A binder to this site on a DUF2092 domain-containing protein from Verrucomicrobiales must cover nonpolar side chains while accommodating nearby carboxylates, which are costly to strip of water. The binder here is a nanobody, and each chain is numbered sequentially. All structures and binding effects are computed and would require experimental confirmation.

Target sequence: MMKVLLGWISFAVLVATLQFGSVAYAQEETAHHRKIYAAINAAQTKMRQVNATYRDEPVEFALTGWFEGGELKKIVARSNGDGDGVTEYYLEGQQPLFVFNTYHLGSVSQKGAKVEERLYFQDGAIFRWLTTEKPTPVLHSEDYQATTELYETNCKAFVEALNKAKSGKAGKGAAAKTQQQEGVFIGIEEGDYFHWQLRTAQGEEVSYFILQPDASVDQVVEDPGSYLGRRCVITWQKSMEDIPEAGGKMEIEQIMSVKWLTK

Starting nanobody, the initial reference: EVQLVESGGGLVQTGDSLRLSCAASGSTLIFNPMAWFRQAPGKQRELVARVFNSGRTYYADFAKVRFTISRDTAKQTVYLQMSSLRPEDTAVYYCAVLFLSSSYWGQGTQVTVSS

The two are predicted to dock like this:
């Protein structure tokens, strides 16, 4: 996924002759970041997912982290605000490498324009800050510095919270046992979280959280209509997850994968 | 929980001044970007003015001369001083805290400028 490239290509179309060098230079400056971003997203379905909460009263963050080989690679953070913003951190050595923000200007009940924001870090500092906000703000060096400190301070707190949550699960034989359930896929329920809806052979309708399943489930989430009514066997697990929208930590049932029955 | 409460709106005449206030709860105001947005009927919400984390201010073109954003961190309050008001300034004005792209919005205060 090359979201950054699309923005830069559009900017390059406005080019006088001197701008050709700027586009090539800008792409080179973020080549490492884009490679790491792509590698993390490609491997995400094989990473261990951990949830945590971080509080800096009155603000509370719901965090999801993805670990590969014991190293935290990605964080998704949502606050208890009345907007719909999501902040994605992509990490290298537990430091921010790239941050992607998505939000609307307004509360969830009165959404305005969609904004995407991309922040690129090098040597512990933001050196590139792109936004789709209109009108586009003019940013000065002091804005970069103050914003760097904000993101790094919170990233450090998020990393600590996620590592603590990971160790708590691992230290108590918390390996979740997966279970299987056969049934008919009857849809995806959309809310604060997506839920897999399944009808069992007994006629019971059962709902499973979709937090970070494998690619077999992701395919369905992207086009659920193509799978409606098909028989399947899902792999699911119980786990204690931090669900801020439901008042904190709770036991949930989440789908991990699906296999479709051919007959 | 972060709460933003706008006040100071009302009905005024062309040429008048108004000062809008936004009181914020908690400590998020001290170190986070604050902004004023406005939305006229049938239009999209648009930026009026912003205070960055650095303390630097930024204004939309229509506001550069006539409006001033300021922040009193001791009172956890952001102000929008509006002068030389025009009928085109009629809108609901919203205070916002933009924090790690997770945003907090007030309910808005109506400003109506009559001819």
């Amino acid at each position: 996924m090359m979201k950054v490239l699309l923005g830069w290509i559009s900017f390059a179309v406005l080019v006088a002759t001197l701008q050709f060098g700027s586009v090539a230079y800008a792409q080179e400056e973020t080549a490492h970041h884009r490679k790491i971003y792509a590698a993390i997203n490609a491997a995400q379905t094989k990473m261990r997912q951990v949830n945590a909460t971080y509080r800096d009263e009155p603000v509370e963050f719901a965090l999801t982290g993805w670990f590969e080989g014991g190293e935290l690679k990605k964080i998704v953070a949502r606050s208890n605000g009345d907007g719909d913003g999501v902040t994605e951190y992509y990490l290298e050595g537990q430091q921010p490498l790239f941050v992607f923000n998505t939000y609307h200007l307004g509360s969830v009940s009165q959404k305005g324009a969609k904004v995407e924001e991309r922040l690129y870090f090098q040597d512990g500092a933001i050196f590139r800050w792109l936004t789709t906000e209109k009108p586009t703000p003019v940013l000065h060096s002091e804005d970069y510095q103050a914003t760097t400190e904000l993101y790094e301070t919170n990233c450090k707190a998020f990393v600590e919270a996620l590592n603590k949550a990971k160790s708590g699960k691992a230290g108590k034989g918390a390996a979740a046992k997966t279970q299987q359930q056969e049934g008919v896929f009857i849809g995806i329920e959309e809310g604060d979280y997506f839920h897999w809806q399944l009808r069992t052979a007994q006629g019971e309708e059962v709902s499973y959280f979709i937090l970070q399943p494998d690619a077999s489930v992701d395919q369905v989430v992207e086009d659920p209509g193509s799978y409606l009514g098909r028989r399947c066997v899902i792999t699911w697990q119980k786990s204690m997850e931090d669900i801020p929208e439901a008042g904190g930590k709770m036991e949930i049932e989440q789908i991990m994968s699906v296999k479709w029955l051919t007959k | 929980e972060v709460q933003l409460v706008e006040s100071g709106g009302g009905l005024v005449q062309t040429g008048d001044s108004l000062r809008l206030s936004c009181a914020a709860s908690g400590s998020t105001l001290i170190f986070n970007p604050m902004a004023w947005f406005r939305q006229a009927p049938g239009k999209q919400r648009e930026l009026v003015a912003r205070v960055f984390n650095s303390g630097r201010t930024y204004y939309a073109d229509f506001a550069k001369v006539r409006f001033t954003i300021s922040r009193d961190t001791a009172k956890q309050t952001v102000y929008l001083q509006m002068s030389s008001l025009r009928p085109e300034d009629t809108a609901v004005y919203y205070c916002a805290v933009l924090f790690l792209s997770s945003s907090y919005w007030g309910q808005g205060t109506q400003v109506t400028v009559s001819s």

The first variant combines R56M in CDR2 with Y104R in CDR3. Arg56 forms a salt bridge with target Asp143 and a hydrogen bond to the Val138 backbone, while Tyr104 hydrogen-bonds to target Ser79 and Asn80. The pair is strongly disfavored by the calculation. No reliable complex emerges, possibly because two polar anchors change together.

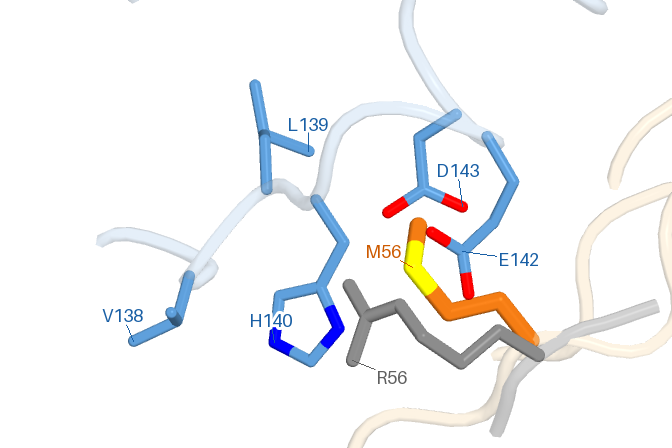
R56M overlaid on the reference pose near target Val138 and Asp143, with the old side chain gray, the new orange and target residues blue. Dashes in these pictures mark polar contacts in a single prediction; the text follows the consensus of the predictions, so the two can differ.

N53L alters a CDR2 asparagine lying against Ala146 in a target helix. It is predicted to improve binding and becomes the reference. Leu53 keeps that contact and also reaches target Leu150, suggesting that an aliphatic side chain suits this nonpolar patch better than an amide.

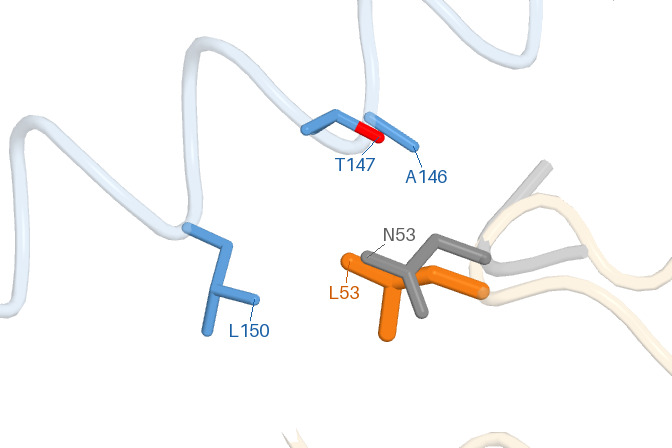
N53L beside target Ala146, Thr147 and Leu150.

Y58R and S102R introduce arginines where CDR2 Tyr58 rests on target Pro137 and CDR3 Ser102 grazes target Ser79. Affinity is expected to fall sharply. The binding geometry is uncertain, so contacts cannot apportion the effect.

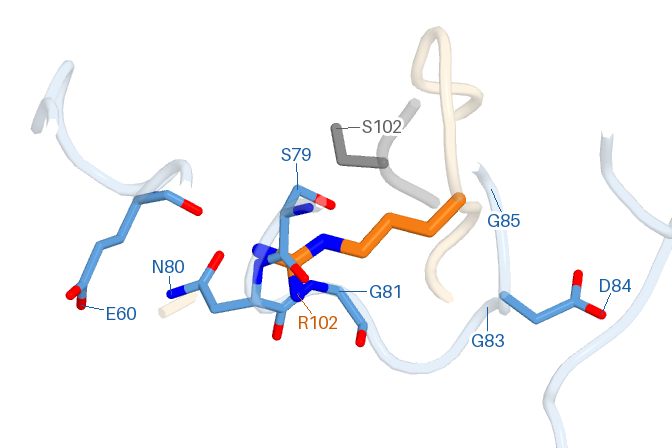
S102R overlaid on the reference pose near target Ser79 and Asn80.

The next variant applies S102R alone, at the same light contact with target Ser79. It is predicted to impair binding severely, again without a dependable pose. This substitution thus suffices for a large penalty, perhaps because arginine is too bulky to fit beside the target backbone.

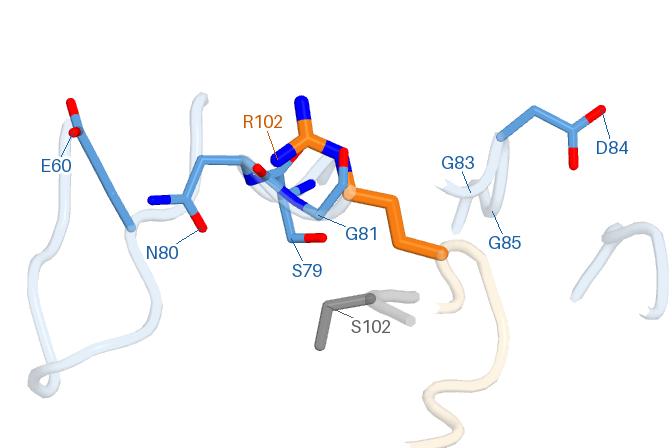
S102R on the reference pose, with target Ser79, Gly83 and Asp84.

L53Y and S101T enlarge the leucine on target Ala146 and Leu150 and a CDR3 serine against target Val86 and Thr87. The calculation heavily disfavors the variant and cannot place it reliably. Crowding by either the ring or the added methyl group is plausible.

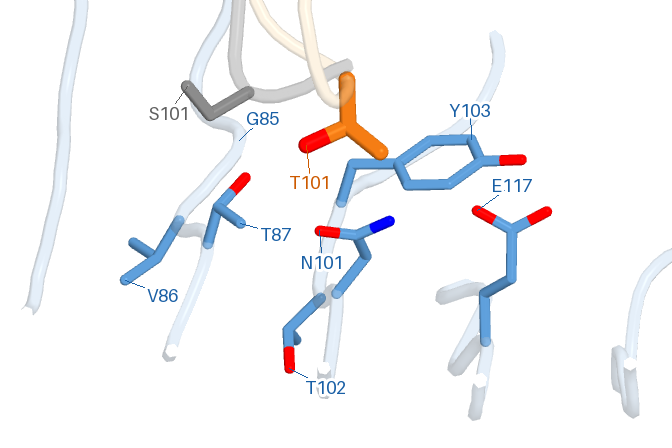
S101T among target Val86, Thr87 and Tyr103.

Within CDR3, L100Q replaces a leucine touching target Leu150 and Tyr151, and Y104R a tyrosine contacting target Asn80 and Gly81. Together they are expected to reduce affinity greatly. No credible pose results; an amide may suit the nonpolar surface poorly, but the arginine could also be responsible.

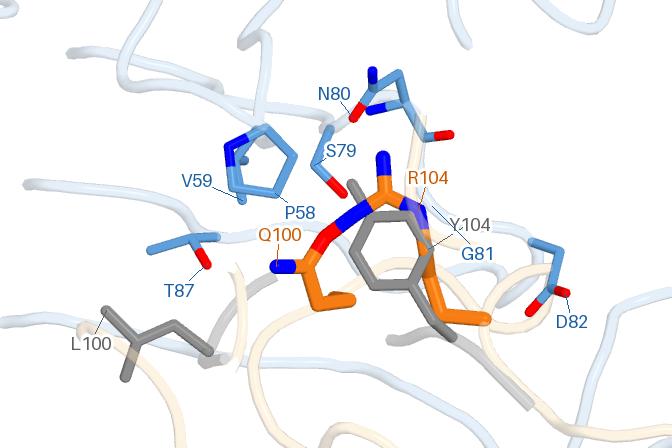
L100Q and Y104R overlaid on the reference pose near target Asn80, Gly81 and Thr87.

R56Q neutralizes the arginine paired with target Asp143, while S101G removes the side chain beside target Val86 and Thr87. Predicted binding is much impaired. Gln56 lies against target Pro137 and Val138 without the salt bridge or backbone hydrogen bond, and Gly101 only brushes target Gly85 and Tyr103. Losses at either position could explain the result.

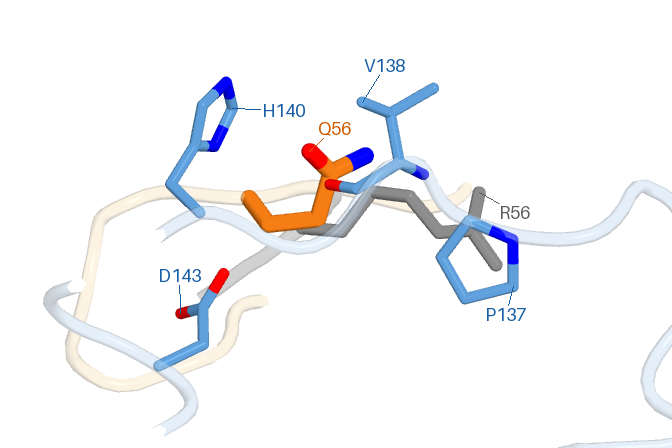
R56Q near target Val138 and Asp143, with the reference binder overlaid on the variant's pose.

L29V shortens a CDR1 residue skimming target Pro58, and R50D reverses a CDR2 charge paired with target Glu133. The variant is strongly disfavored by the calculation. Its placement is unresolved, although repulsion between Asp50 and target Glu133 is a reasonable suspicion.

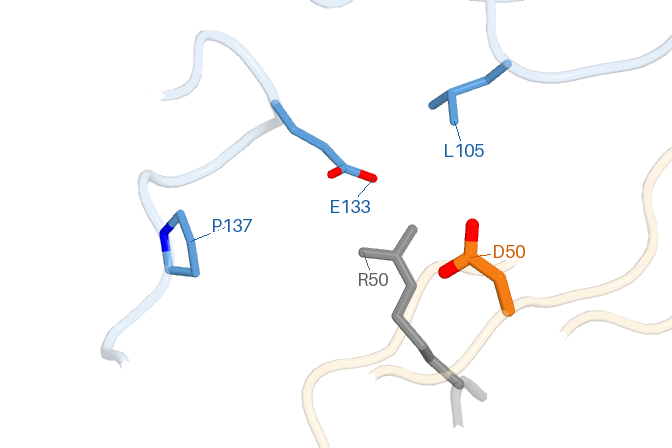
R50D with target Leu105, Glu133 and Pro137.

S54D and Y104T replace a CDR2 serine hydrogen-bonded to target Asp143 and the tyrosine bonded to target Asn80. A large reduction in affinity is expected, and no trustworthy complex forms. A carboxylate beside target Glu142 and Asp143 may be repelled, though losing the ring could also matter.

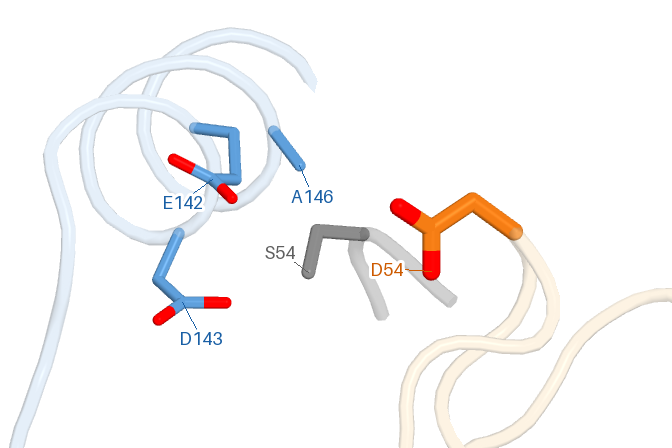
S54D overlaid on the reference pose beside target Glu142 and Asp143.

L29I reshapes the residue grazing target Pro58, while L98R replaces a CDR3 leucine with no persistent target contact. The pair is predicted to improve binding and joins N53L in the reference. Ile29 remains marginal, whereas Arg98 forms a salt bridge with target Glu117 and both packs against and hydrogen-bonds to target Tyr103. Binder Ser101 also gains a hydrogen bond to the target Thr87 backbone. Charge pairing offers a likely explanation, although neither substitution is tested alone.

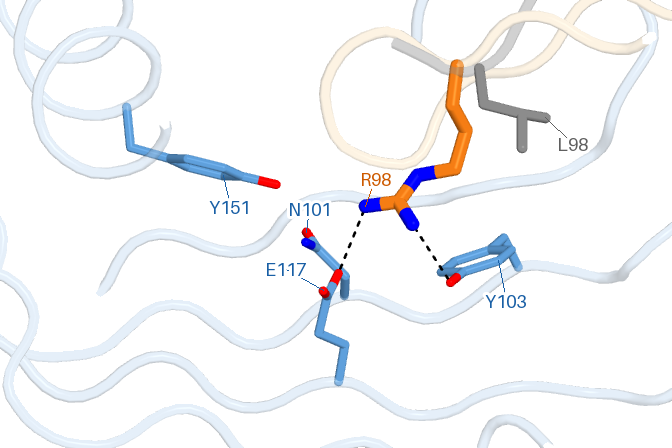
L98R with target Tyr103 and Glu117.

G26N alters a CDR1 glycine lightly touching target Glu57 and Pro58, and L53I moves the branch point of the side chain on target Ala146 and Leu150. Predicted binding is essentially unchanged, so the reference stands. Asn26 meets target Pro58 and Ile53 retains both partners, consistent with the helical patch accepting either aliphatic isomer.

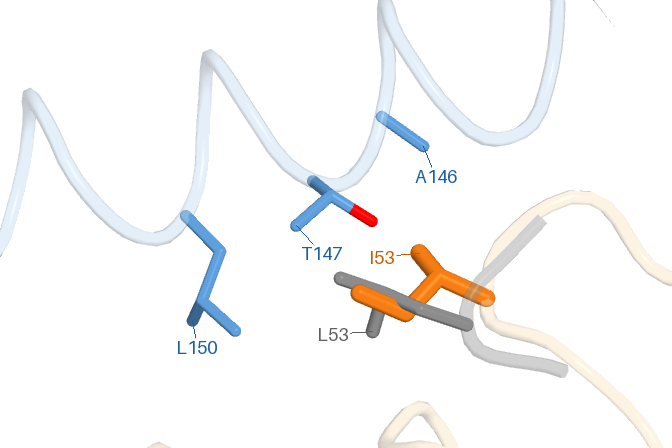
L53I beside target Ala146 and Leu150.

P33D replaces a CDR1 proline lacking stable target contacts, and F52Y adds a hydroxyl to the CDR2 ring against target Pro137, Leu139 and Asp143. The variant is expected to enhance affinity, and both substitutions enter the reference. Asp33 has no lasting partner, and Tyr52 keeps only target Leu139. Elsewhere, binder Ile29 gains target Asp56 and Val59, and binder Ile30 gains target Leu150, which binder Phe99 and Leu100 relinquish. The substituted residues' own contacts do not explain the gain; CDR1 may settle differently.

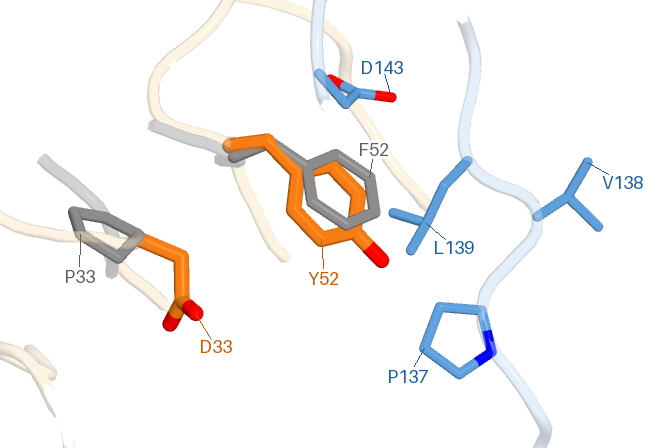
F52Y and P33D with target Pro137, Leu139 and Asp143.

S27R lengthens a CDR1 residue on target Pro58, while L100I reshapes the leucine now among target Phe61, Tyr151, Asn154 and Phe158. The calculation disfavors this pair by a wide margin. Arg27 touches target Glu57, and Ile100 contacts target Thr87, Leu150 and Tyr151, leaving both phenylalanines. Branching nearer the backbone may fit this pocket poorly, though Arg27 could contribute.

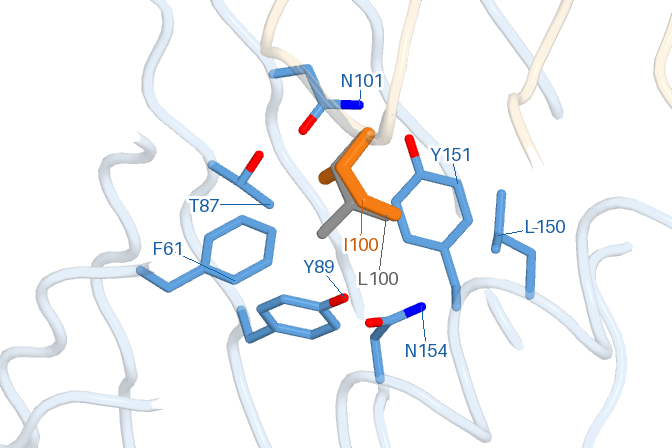
L100I among target Phe61, Thr87, Leu150 and Tyr151.

S101Y replaces a serine hydrogen-bonded to target Val86 and Thr87, and Y104F removes the hydroxyl from the ring on target Gly81. They are predicted to impair binding greatly. Tyr101 rests against target Asn101 and Tyr151 without those hydrogen bonds, while Phe104 touches target Val59, Asn80 and Gly81. The new packing probably cannot compensate for the lost polar network, although the two effects are not separated.

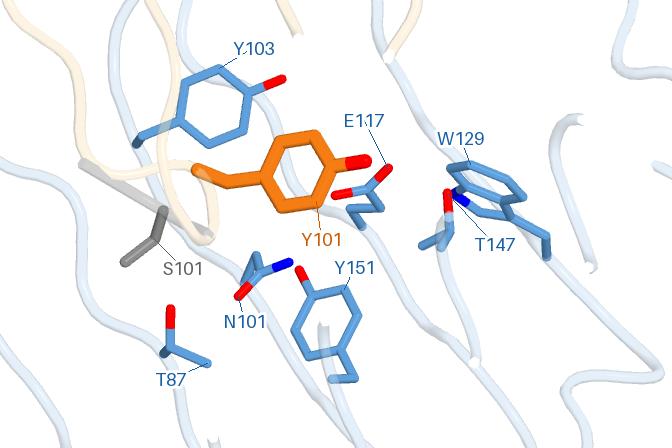
S101Y among target Thr87, Asn101 and Tyr151.

The best design carries L29I, P33D, F52Y, N53L and L98R. Its interface is modelled with confidence, and it is predicted to bind far better than the starting nanobody.

Final sequence: EVQLVESGGGLVQTGDSLRLSCAASGSTIIFNDMAWFRQAPGKQRELVARVYLSGRTYYADFAKVRFTISRDTAKQTVYLQMSSLRPEDTAVYYCAVRFLSSSYWGQGTQVTVSS

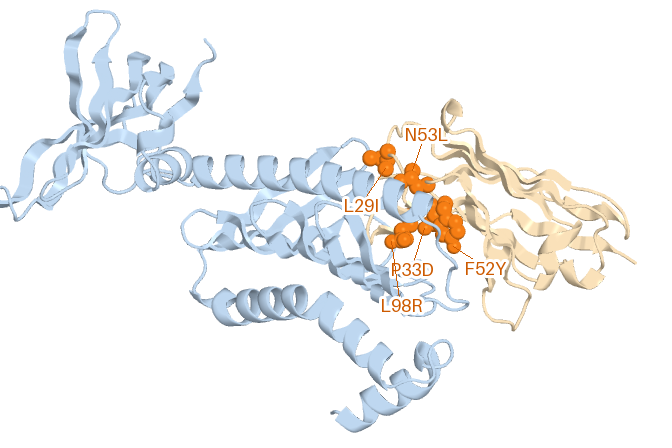
The final complex, with the target pale blue, the binder pale orange and substituted side chains as orange spheres.

The predictions favor a binder with nonpolar packing supported by complementary charges. Binder Phe99 and Leu100 cover the region around target Phe61, and leucine or isoleucine at binder position 53 covers target Ala146 and Leu150. Arginines at binder positions 50, 56 and 98 pair with target Glu133, Asp143 and Glu117, respectively. Serines at binder positions 54, 101 and 102 supply compact hydrogen-bonding groups, and aromatic rings remain at 52 and 104.

The clearest substitution to avoid is arginine at binder position 102. Less certainly, because the evidence comes from paired substitutions, the predictions disfavor placing acids opposite the target's carboxylates, removing binder Arg56, changing the size of Ser101, or altering the shape or polarity of Leu100.